Design review of an antibody Fv against an Omp19 domain protein

The target, an alkaline proteinase inhibitor/outer membrane lipoprotein Omp19 domain-containing protein from Alphaproteobacteria: MKTRILLSALLGLSFALPLNASAEPASPEETTAFIGTWSIAWPDESGVIVNVPDATCDAPAVIERIDEETIHVATPGGDMGNWDVRSFDGRFPWWREDGQSLVSEWKGEDAFLLAGKDRTGIMSDWDNAKQWTRCPADETESQQD

The starting Fv: VH: QVQLQESGPGLVKPSETLSLTCTVSGFRVSWASWHWVRQAPGKGLEWLGVIDEMRTTSYNTPFTSRLTISVDTSKNQFSLKLSSVTAADTAVYYCARDDFSNFDHWGQGTLVTVSS VL: EIVLTQSPDFQSVTPKEKVTITCRASQSVRDKLHWYQQKPDQSPKLLIKHISELASGIPSRFSGSGSGTDFTLTINSLEAEDAATYYCQQYIKGRTTFGQGTKLEIK

Computed backbone of the complex, before any changes:
Amino acid sequence: MKTRILLSALLGLSFALPLNASAEPASPEETTAFIGTWSIAWPDESGVIVNVPDATCDAPAVIERIDEETIHVATPGGDMGNWDVRSFDGRFPWWREDGQSLVSEWKGEDAFLLAGKDRTGIMSDWDNAKQWTRCPADETESQQD
Amino acid sequence: QVQLQESGPGLVKPSETLSLTCTVSGFRVSWASWHWVRQAPGKGLEWLGVIDEMRTTSYNTPFTSRLTISVDTSKNQFSLKLSSVTAADTAVYYCARDDFSNFDHWGQGTLVTVSS
Amino acid sequence: EIVLTQSPDFQSVTPKEKVTITCRASQSVRDKLHWYQQKPDQSPKLLIKHISELASGIPSRFSGSGSGTDFTLTINSLEAEDAATYYCQQYIKGRTTFGQGTKLEIK
Repeated sequence: MKTRILLSALLGLSFALPLNASAEPASPEETTAFIGTWSIAWPDESGVIVNVPDATCDAPAVIERIDEETIHVATPGGDMGNWDVRSFDGRFPWWREDGQSLVSEWKGEDAFLLAGKDRTGIMSDWDNAKQWTRCPADETESQQD
Repeated sequence: QVQLQESGPGLVKPSETLSLTCTVSGFRVSWASWHWVRQAPGKGLEWLGVIDEMRTTSYNTPFTSRLTISVDTSKNQFSLKLSSVTAADTAVYYCARDDFSNFDHWGQGTLVTVSS
Repeated sequence: EIVLTQSPDFQSVTPKEKVTITCRASQSVRDKLHWYQQKPDQSPKLLIKHISELASGIPSRFSGSGSGTDFTLTINSLEAEDAATYYCQQYIKGRTTFGQGTKLEIK
């Protein structure tokens, strides 16, 4: 009746049939772009409510590679688990095996927005997306000595 | 079917840390965003902060230096820590589930009194 | 920061009458405006979501309307059980705020 492949396809089918059918794994290079430590805050834009960052470079979010297209993500608020990085229409969906999905959109080489679904369940909620900004590697490591 | 239950000490001494836990049943804590809201006696509702499915947080401005919200998926709980409390932090504390910007489920609330 | 100002702060009302409570936002909150009812010693209860959508189990005598910055909660035929404090809430761009509340009492 149902299979493990069908369950994976059902998870993709139940949330993003058009996206799941078209989305391909991100390249290893595209996945590498996410690896590192990140601060998380609202975007610096006119009219954006500025808040204290959810993560700072002293206590960052950490993205590590699991394999060629899979990352592990943790924030100061908790472990987010493992995400398959996909490529679709110039953006990079992140898929978790429990059926959760997010969509990343790069803002240059050192920042991206990360959005969940809106209330329709079809579109990304960019109005509530936070910006992840790459932490400088030298400042986070060399200062501890 | 979804239920939220606050728990923690009802009395906290000044300058110490207020620590509360919200236990979620009938729903996975990893599937939504979760809020803390408080209400001082005889006063209105005051939003404290949120933790989302990404484990990223937003805090109300007065609390940014003192507030930490976190999730424990293994216990299906999320928690609040408010450091350096004073009598002004005496309130009923509510946890709530986010349903695309509205709060559709609330705990029953727990009174926390800050007193010597 | 978005401030929500409710009017009136307090209203004494007669059963079966129509009651109107307003909520004004200091800037547009689009469709992210919601209403809650709170009875004494109880948790808030979601009443209306996204301006005008009744929450599950809420009687049809409650309705919501408005757009942008000006919003209204209406109780078309007040019942004694509707004596409560009512709050509007917005949640735009990662921050939520509540109005100061409107307390309704029965005459």

The site spans several target strands and their neighbouring loops. At the start, CDR-H2 lies against target Ile40, Trp42, Thr75, Met80 and Lys130, while CDR-H3 and VL meet a charged loop bearing target Asp118, Arg119 and Asp127. Binder residues are labelled VH or VL and numbered sequentially along each chain. Every structure and binding effect here is computed, not measured.

The first variant, VH serine 58 to tyrosine, is disfavored by the calculation against the starting design, which remains the incumbent. The CDR-H2 serine hydrogen bonds to target Trp42, whereas the tyrosine variant cannot be placed reliably. The ring may be too bulky for this spot.

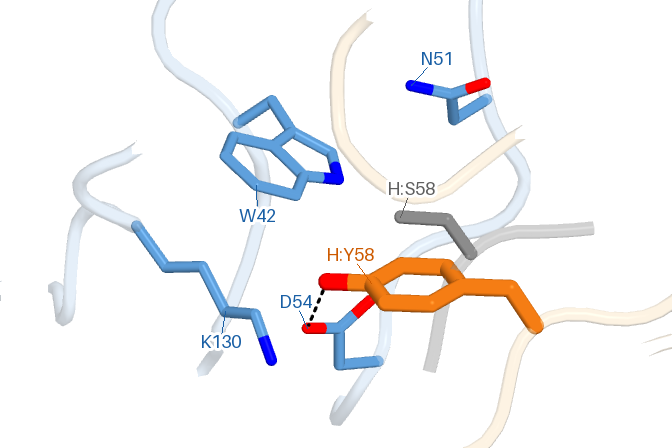
VH serine 58 to tyrosine, with the old side chain gray, the new one orange, and target Trp42, Asn51, Asp54 and Lys130 blue. Only one of the repeated predictions is pictured each time, with dashes for its possible hydrogen bonds; the text goes by what most predictions agree on, which may be fewer bonds.

Changing VH tryptophan 31 to leucine makes no real difference, and the incumbent stays. Tryptophan at this CDR-H1 position only grazes target Asp98 and Gln100, and leucine brushes the same residues and target Arg96. There appears to be little packing to lose.

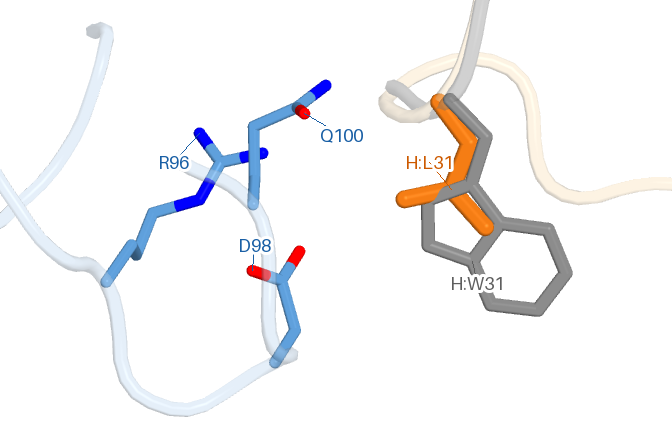
VH tryptophan 31 to leucine, beside target Arg96, Asp98 and Gln100.

Pairing VL histidine 50 to tyrosine with VL glutamate 53 to aspartate leaves the calculation indifferent, so neither is kept. Both CDR-L2 positions face target Arg119. Tyrosine still rests against it but lacks the histidine's hydrogen bond, and the shorter acid preserves the salt bridge. Gains elsewhere, including a salt bridge from VL Lys32 to target Asp125, may offset the losses.

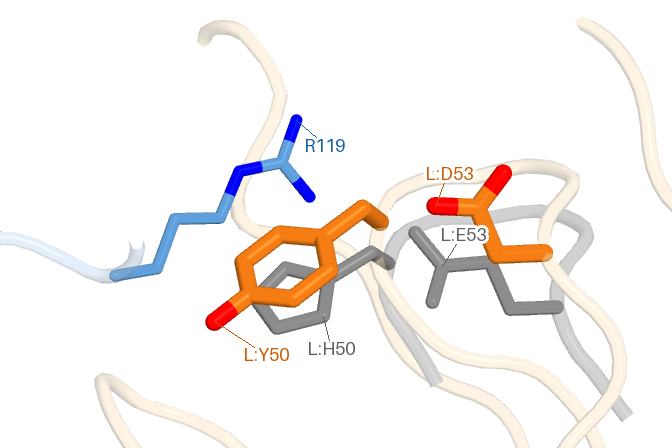
VL histidine 50 to tyrosine and VL glutamate 53 to aspartate, around target Arg119.

VH serine 58 to asparagine together with VL glycine 94 to serine is strongly favored by the calculation and becomes the incumbent. VH Asn58 lies against target Trp42, to which the old serine was hydrogen bonded. In CDR-L3, where glycine made only glancing contact, VL Ser94 meets target Trp42 and Pro43 and hydrogen bonds to the proline backbone. The pose shifts, bringing VH Val50 and VH Asp52 onto target Trp42 too. Enclosing that large aromatic side chain plausibly explains the gain, though this variant alone cannot assign it to either mutation.

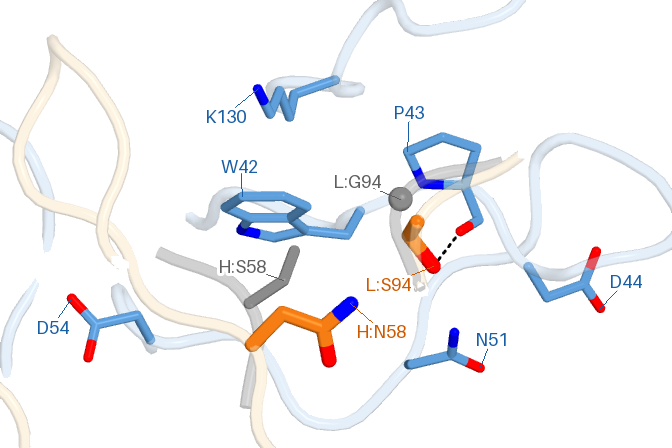
VH serine 58 to asparagine and VL glycine 94 to serine, with target Trp42, Pro43, Asn51 and their neighbours.

With VH phenylalanine 100 to leucine, the result is level with the new incumbent, and phenylalanine stays. The CDR-H3 ring contacts target Asp118 and Arg119, while leucine, in a shifted pose, contacts target Asp118 and Asp125. VL His50 lets go of target Arg119, but VH Met54 gains hydrophobic contacts. An aromatic ring seems dispensable if a sizeable nonpolar group replaces it.

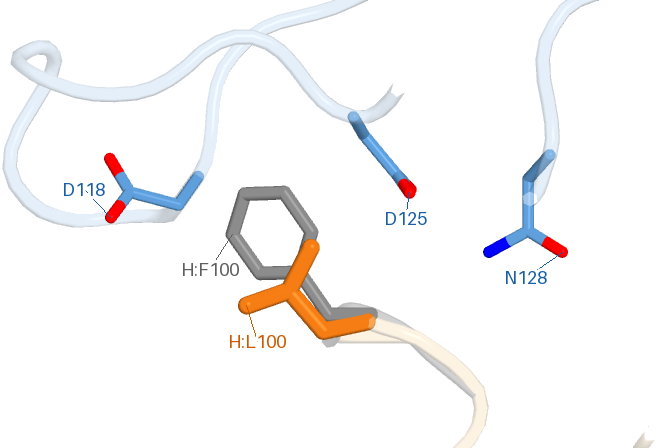
VH phenylalanine 100 to leucine near target Asp118, Asp125 and Asn128, with the old binder laid onto the new pose.

The calculation strongly disfavors VH aspartate 52 to leucine. The CDR-H2 aspartate sits against target Trp42 and forms a salt bridge with target Lys130, and with leucine no dependable pose emerges. Leucine is similar in shape but uncharged, so the likely cost is leaving the lysine without its partner.

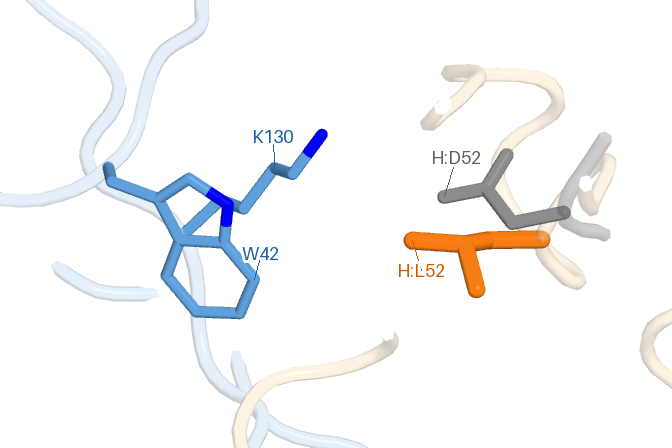
VH aspartate 52 to leucine, next to target Trp42 and Lys130.

VH phenylalanine 100 to aspartate is also strongly disfavored. The ring's contacts with target Asp118 and Arg119 give way to an uncertain placement of the Fv. Since leucine is tolerated, the trouble is probably lost nonpolar bulk, a negative charge beside target Asp118, or both.

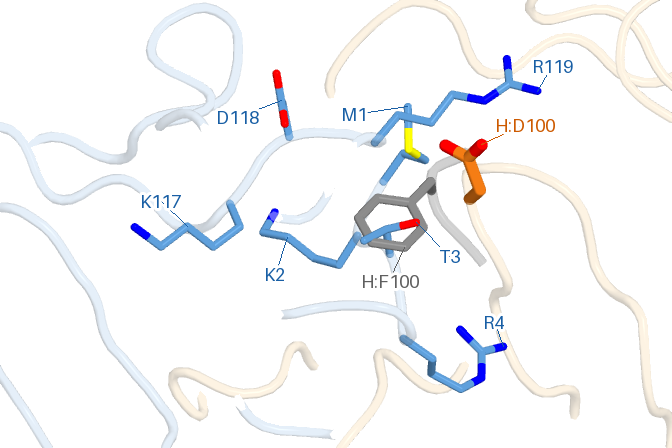
VH phenylalanine 100 to aspartate, with target Lys117, Asp118, Arg119 and the target's N-terminal residues.

Mutating VH threonine 57 to leucine is disfavored by the calculation. Both residues hydrogen bond to target Trp42 through the CDR-H2 backbone, but leucine has no hydroxyl to offer target Asp54. Neighbouring VH Thr56 also loses its hydrogen bond to target Trp42, which suggests that this stretch depends on polar pairing.

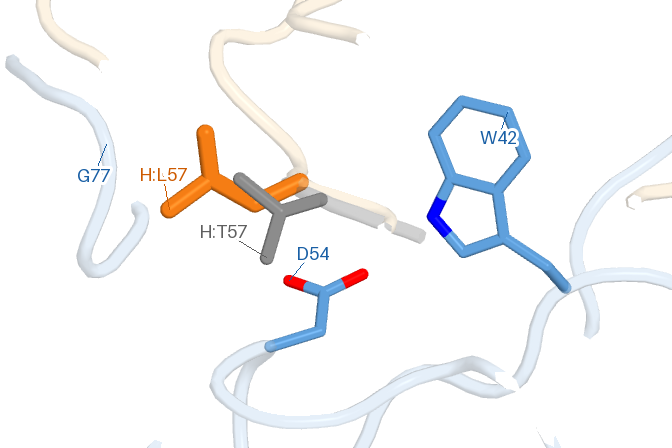
VH threonine 57 to leucine, among target Trp42, Asp54 and Gly77.

VH arginine 55 to glutamine is favored by the calculation and joins VH Asn58 and VL Ser94 in the incumbent. Either side chain at this CDR-H2 position rests on target Gly77 and Met80, so the contacts do not explain the gain. One possibility is that a neutral amide is cheaper to partly bury than a charge with no salt bridge.

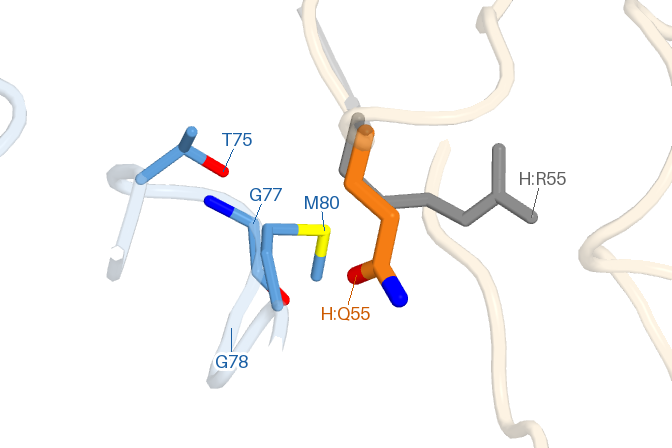
VH arginine 55 to glutamine, alongside target Thr75, Gly77, Gly78 and Met80.

VH methionine 54 to leucine is neither favored nor disfavored, and methionine is retained. Leucine keeps the CDR-H2 backbone hydrogen bond to target Thr75 and the contacts with target Met80, Trp83 and Leu102, though it no longer reaches target Val73 or Trp132. This hydrophobic patch seems to accept either shape.

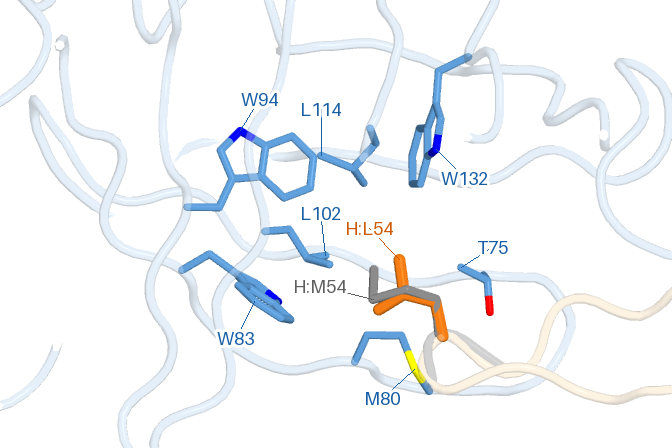
VH methionine 54 to leucine, with target residues including Thr75, Met80, Trp83, Leu102 and Trp132.

A variant combining VH aspartate 52 to serine with VL serine 94 to tyrosine is strongly disfavored. In the incumbent both positions flank target Trp42, but the variant has no trustworthy pose. Removing the charge that pairs with target Lys130 would fit the earlier leucine result, although crowding by tyrosine could also be responsible.

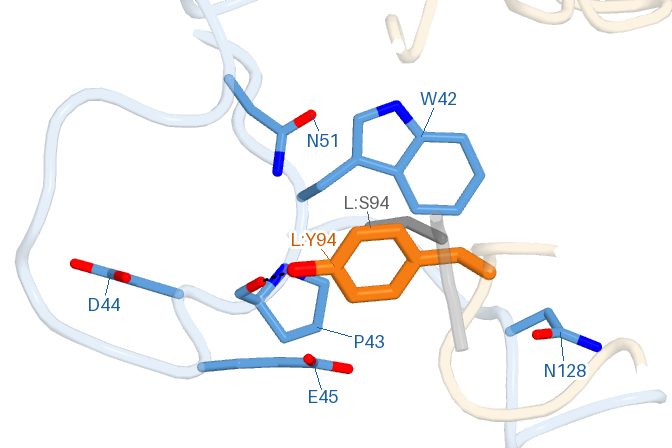
VL serine 94 to tyrosine, near target Trp42, Pro43, Asp44, Glu45 and Asn128.

Taken together, VH threonine 56 to aspartate and VH asparagine 58 to serine are strongly disfavored by the calculation. VH Ser58 still touches target Trp42. VH Asp56 keeps the threonine's contact with target Ile40 and its hydrogen bond to target Trp42, and adds bonds to the backbone of target Asp54 and Ala55. However, it leaves target Thr75 and puts a carboxylate close to that of target Asp54. Repulsion may outweigh the added bonds, but its effect cannot be separated from the loss of asparagine.

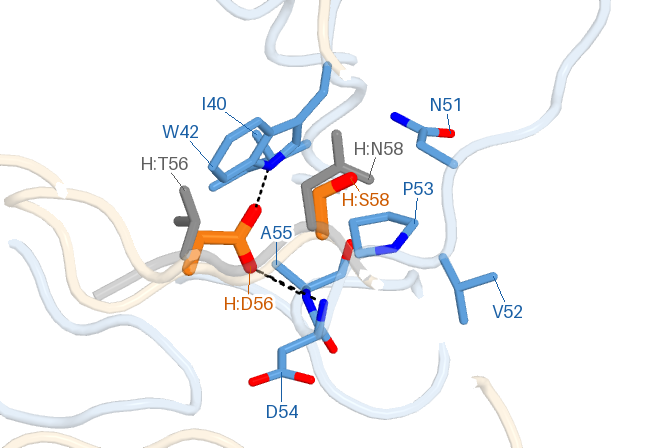
VH threonine 56 to aspartate and VH asparagine 58 to serine, with target Ile40, Trp42 and Asn51 through Ala55.

VH threonine 56 to serine with VH phenylalanine 100 to glycine is strongly disfavored as well, and the Fv finds no convincing position. The pair trims a side chain touching target Ile40 and Thr75 and deletes the ring beside target Asp118 and Arg119. A need for bulk at VH position 100 would agree with the leucine and aspartate variants, though either mutation may contribute.

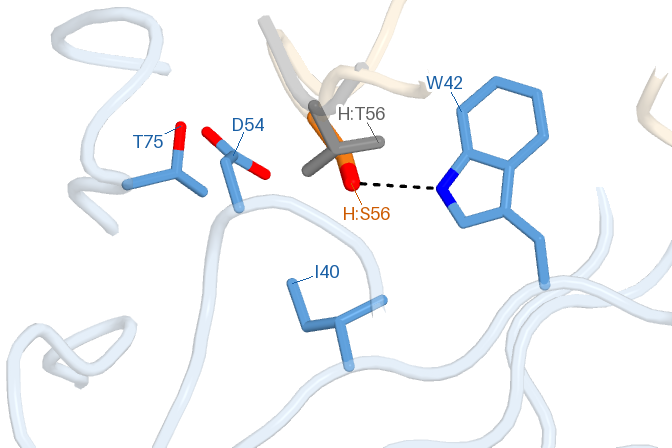
VH threonine 56 to serine, beside target Ile40, Trp42, Asp54 and Thr75.

On its own, VH asparagine 58 to threonine is strongly disfavored by the calculation. Threonine hydrogen bonds to target Lys130 instead of lying against target Trp42. The pose moves, VH Val50 and VH Asp52 come off that tryptophan, and VH Thr56 loses its hydrogen bond to it. Asparagine thus seems to support the whole arrangement around the ring in a way that a shorter, branched polar residue cannot.

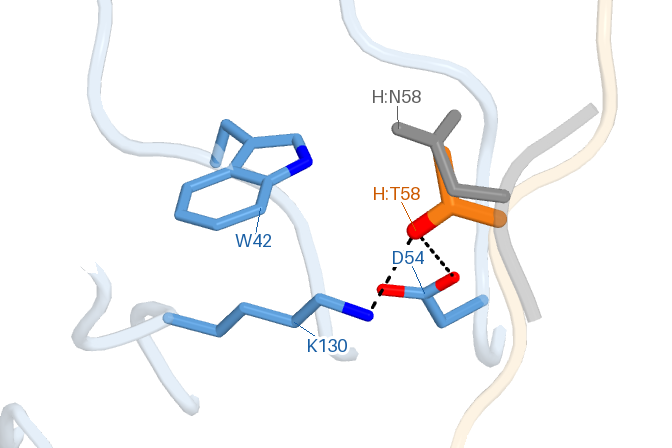
VH asparagine 58 to threonine, with target Trp42, Asp54 and Lys130.

VL serine 94 to glycine, a return to the starting residue, is favored by the calculation and enters the incumbent. The serine's contacts with target Trp42 and Pro43 give way to a backbone hydrogen bond with target Asn128, perhaps allowed by glycine's flexibility. Some packing is lost elsewhere, but the backbones of VH Ser30 and VH Trp31 now bond to target Arg96 and Gln100, respectively. The result points to VH Asn58 as the source of the earlier paired gain.

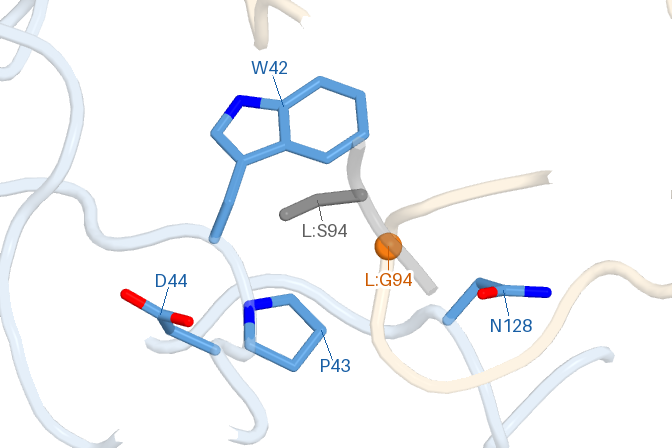
VL serine 94 to glycine, near target Trp42, Pro43, Asp44 and Asn128.

Combining VH threonine 57 to isoleucine with VL aspartate 31 to arginine is strongly disfavored. The threonine's hydrogen bonds to target Trp42 and Asp54 disappear, and isoleucine makes no lasting contact. In CDR-L1, arginine removes a like-charge approach to target Asp127 but finds no stable partner. The leucine result at VH position 57 makes the lost threonine a likely contributor, though the arginine is never tested alone.

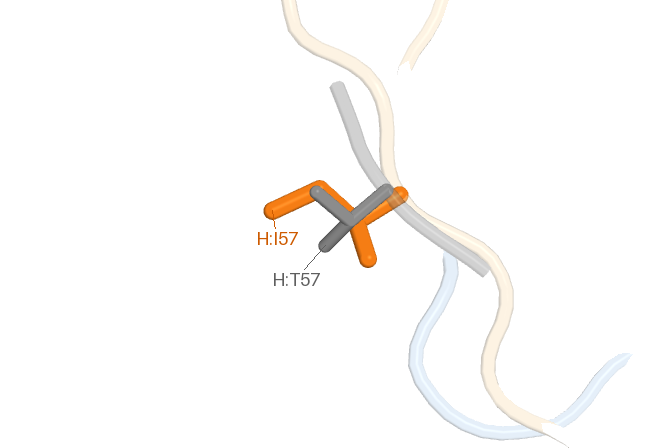
VH threonine 57 to isoleucine, with the old binder laid onto the new pose and no target residue near enough to draw.

The best design overall carries VH arginine 55 to glutamine and VH serine 58 to asparagine, with VL Gly94 restored. It is strongly favored over the start, and its interface is predicted with confidence.

Its sequence: VH: QVQLQESGPGLVKPSETLSLTCTVSGFRVSWASWHWVRQAPGKGLEWLGVIDEMQTTNYNTPFTSRLTISVDTSKNQFSLKLSSVTAADTAVYYCARDDFSNFDHWGQGTLVTVSS VL: EIVLTQSPDFQSVTPKEKVTITCRASQSVRDKLHWYQQKPDQSPKLLIKHISELASGIPSRFSGSGSGTDFTLTINSLEAEDAATYYCQQYIKGRTTFGQGTKLEIK

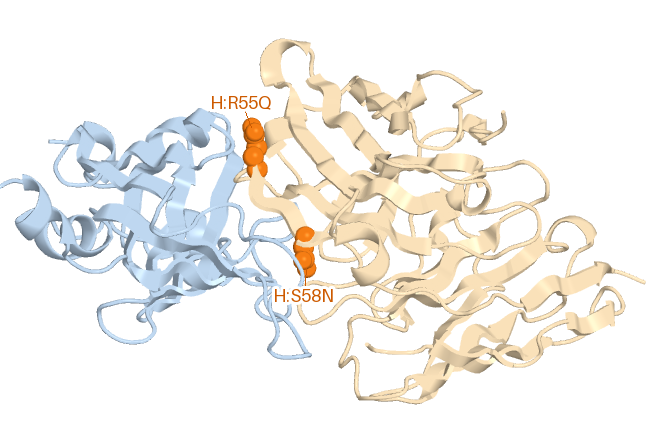
The whole final complex, with the target pale blue, the binder pale orange and the side chains that differ from the start as orange spheres.

The predictions favor a binder whose CDR-H2 closes around target Trp42 and satisfies the polar groups nearby. That means asparagine at VH 58 against the ring, aspartate at VH 52 paired with target Lys130, and threonine at VH 57 bonded to target Asp54. Threonine is the safest choice at VH 56, although its replacements appear only in pairs. Near target Met80, methionine or leucine serves at VH 54, and glutamine is preferred to arginine at VH 55.

Along the target loop from Lys117 to Asn128, the calculation favors a substantial nonpolar residue at VH 100, either phenylalanine or leucine, and glycine over serine at VL 94. VH 31, VL 50 and VL 53 tolerate the substitutions tried. Predicted binding is best protected by avoiding tyrosine or threonine at VH 58, nonpolar replacements at VH 52 and VH 57, a small residue at VH 100, and new acidic side chains beside target Asp54 or Asp118.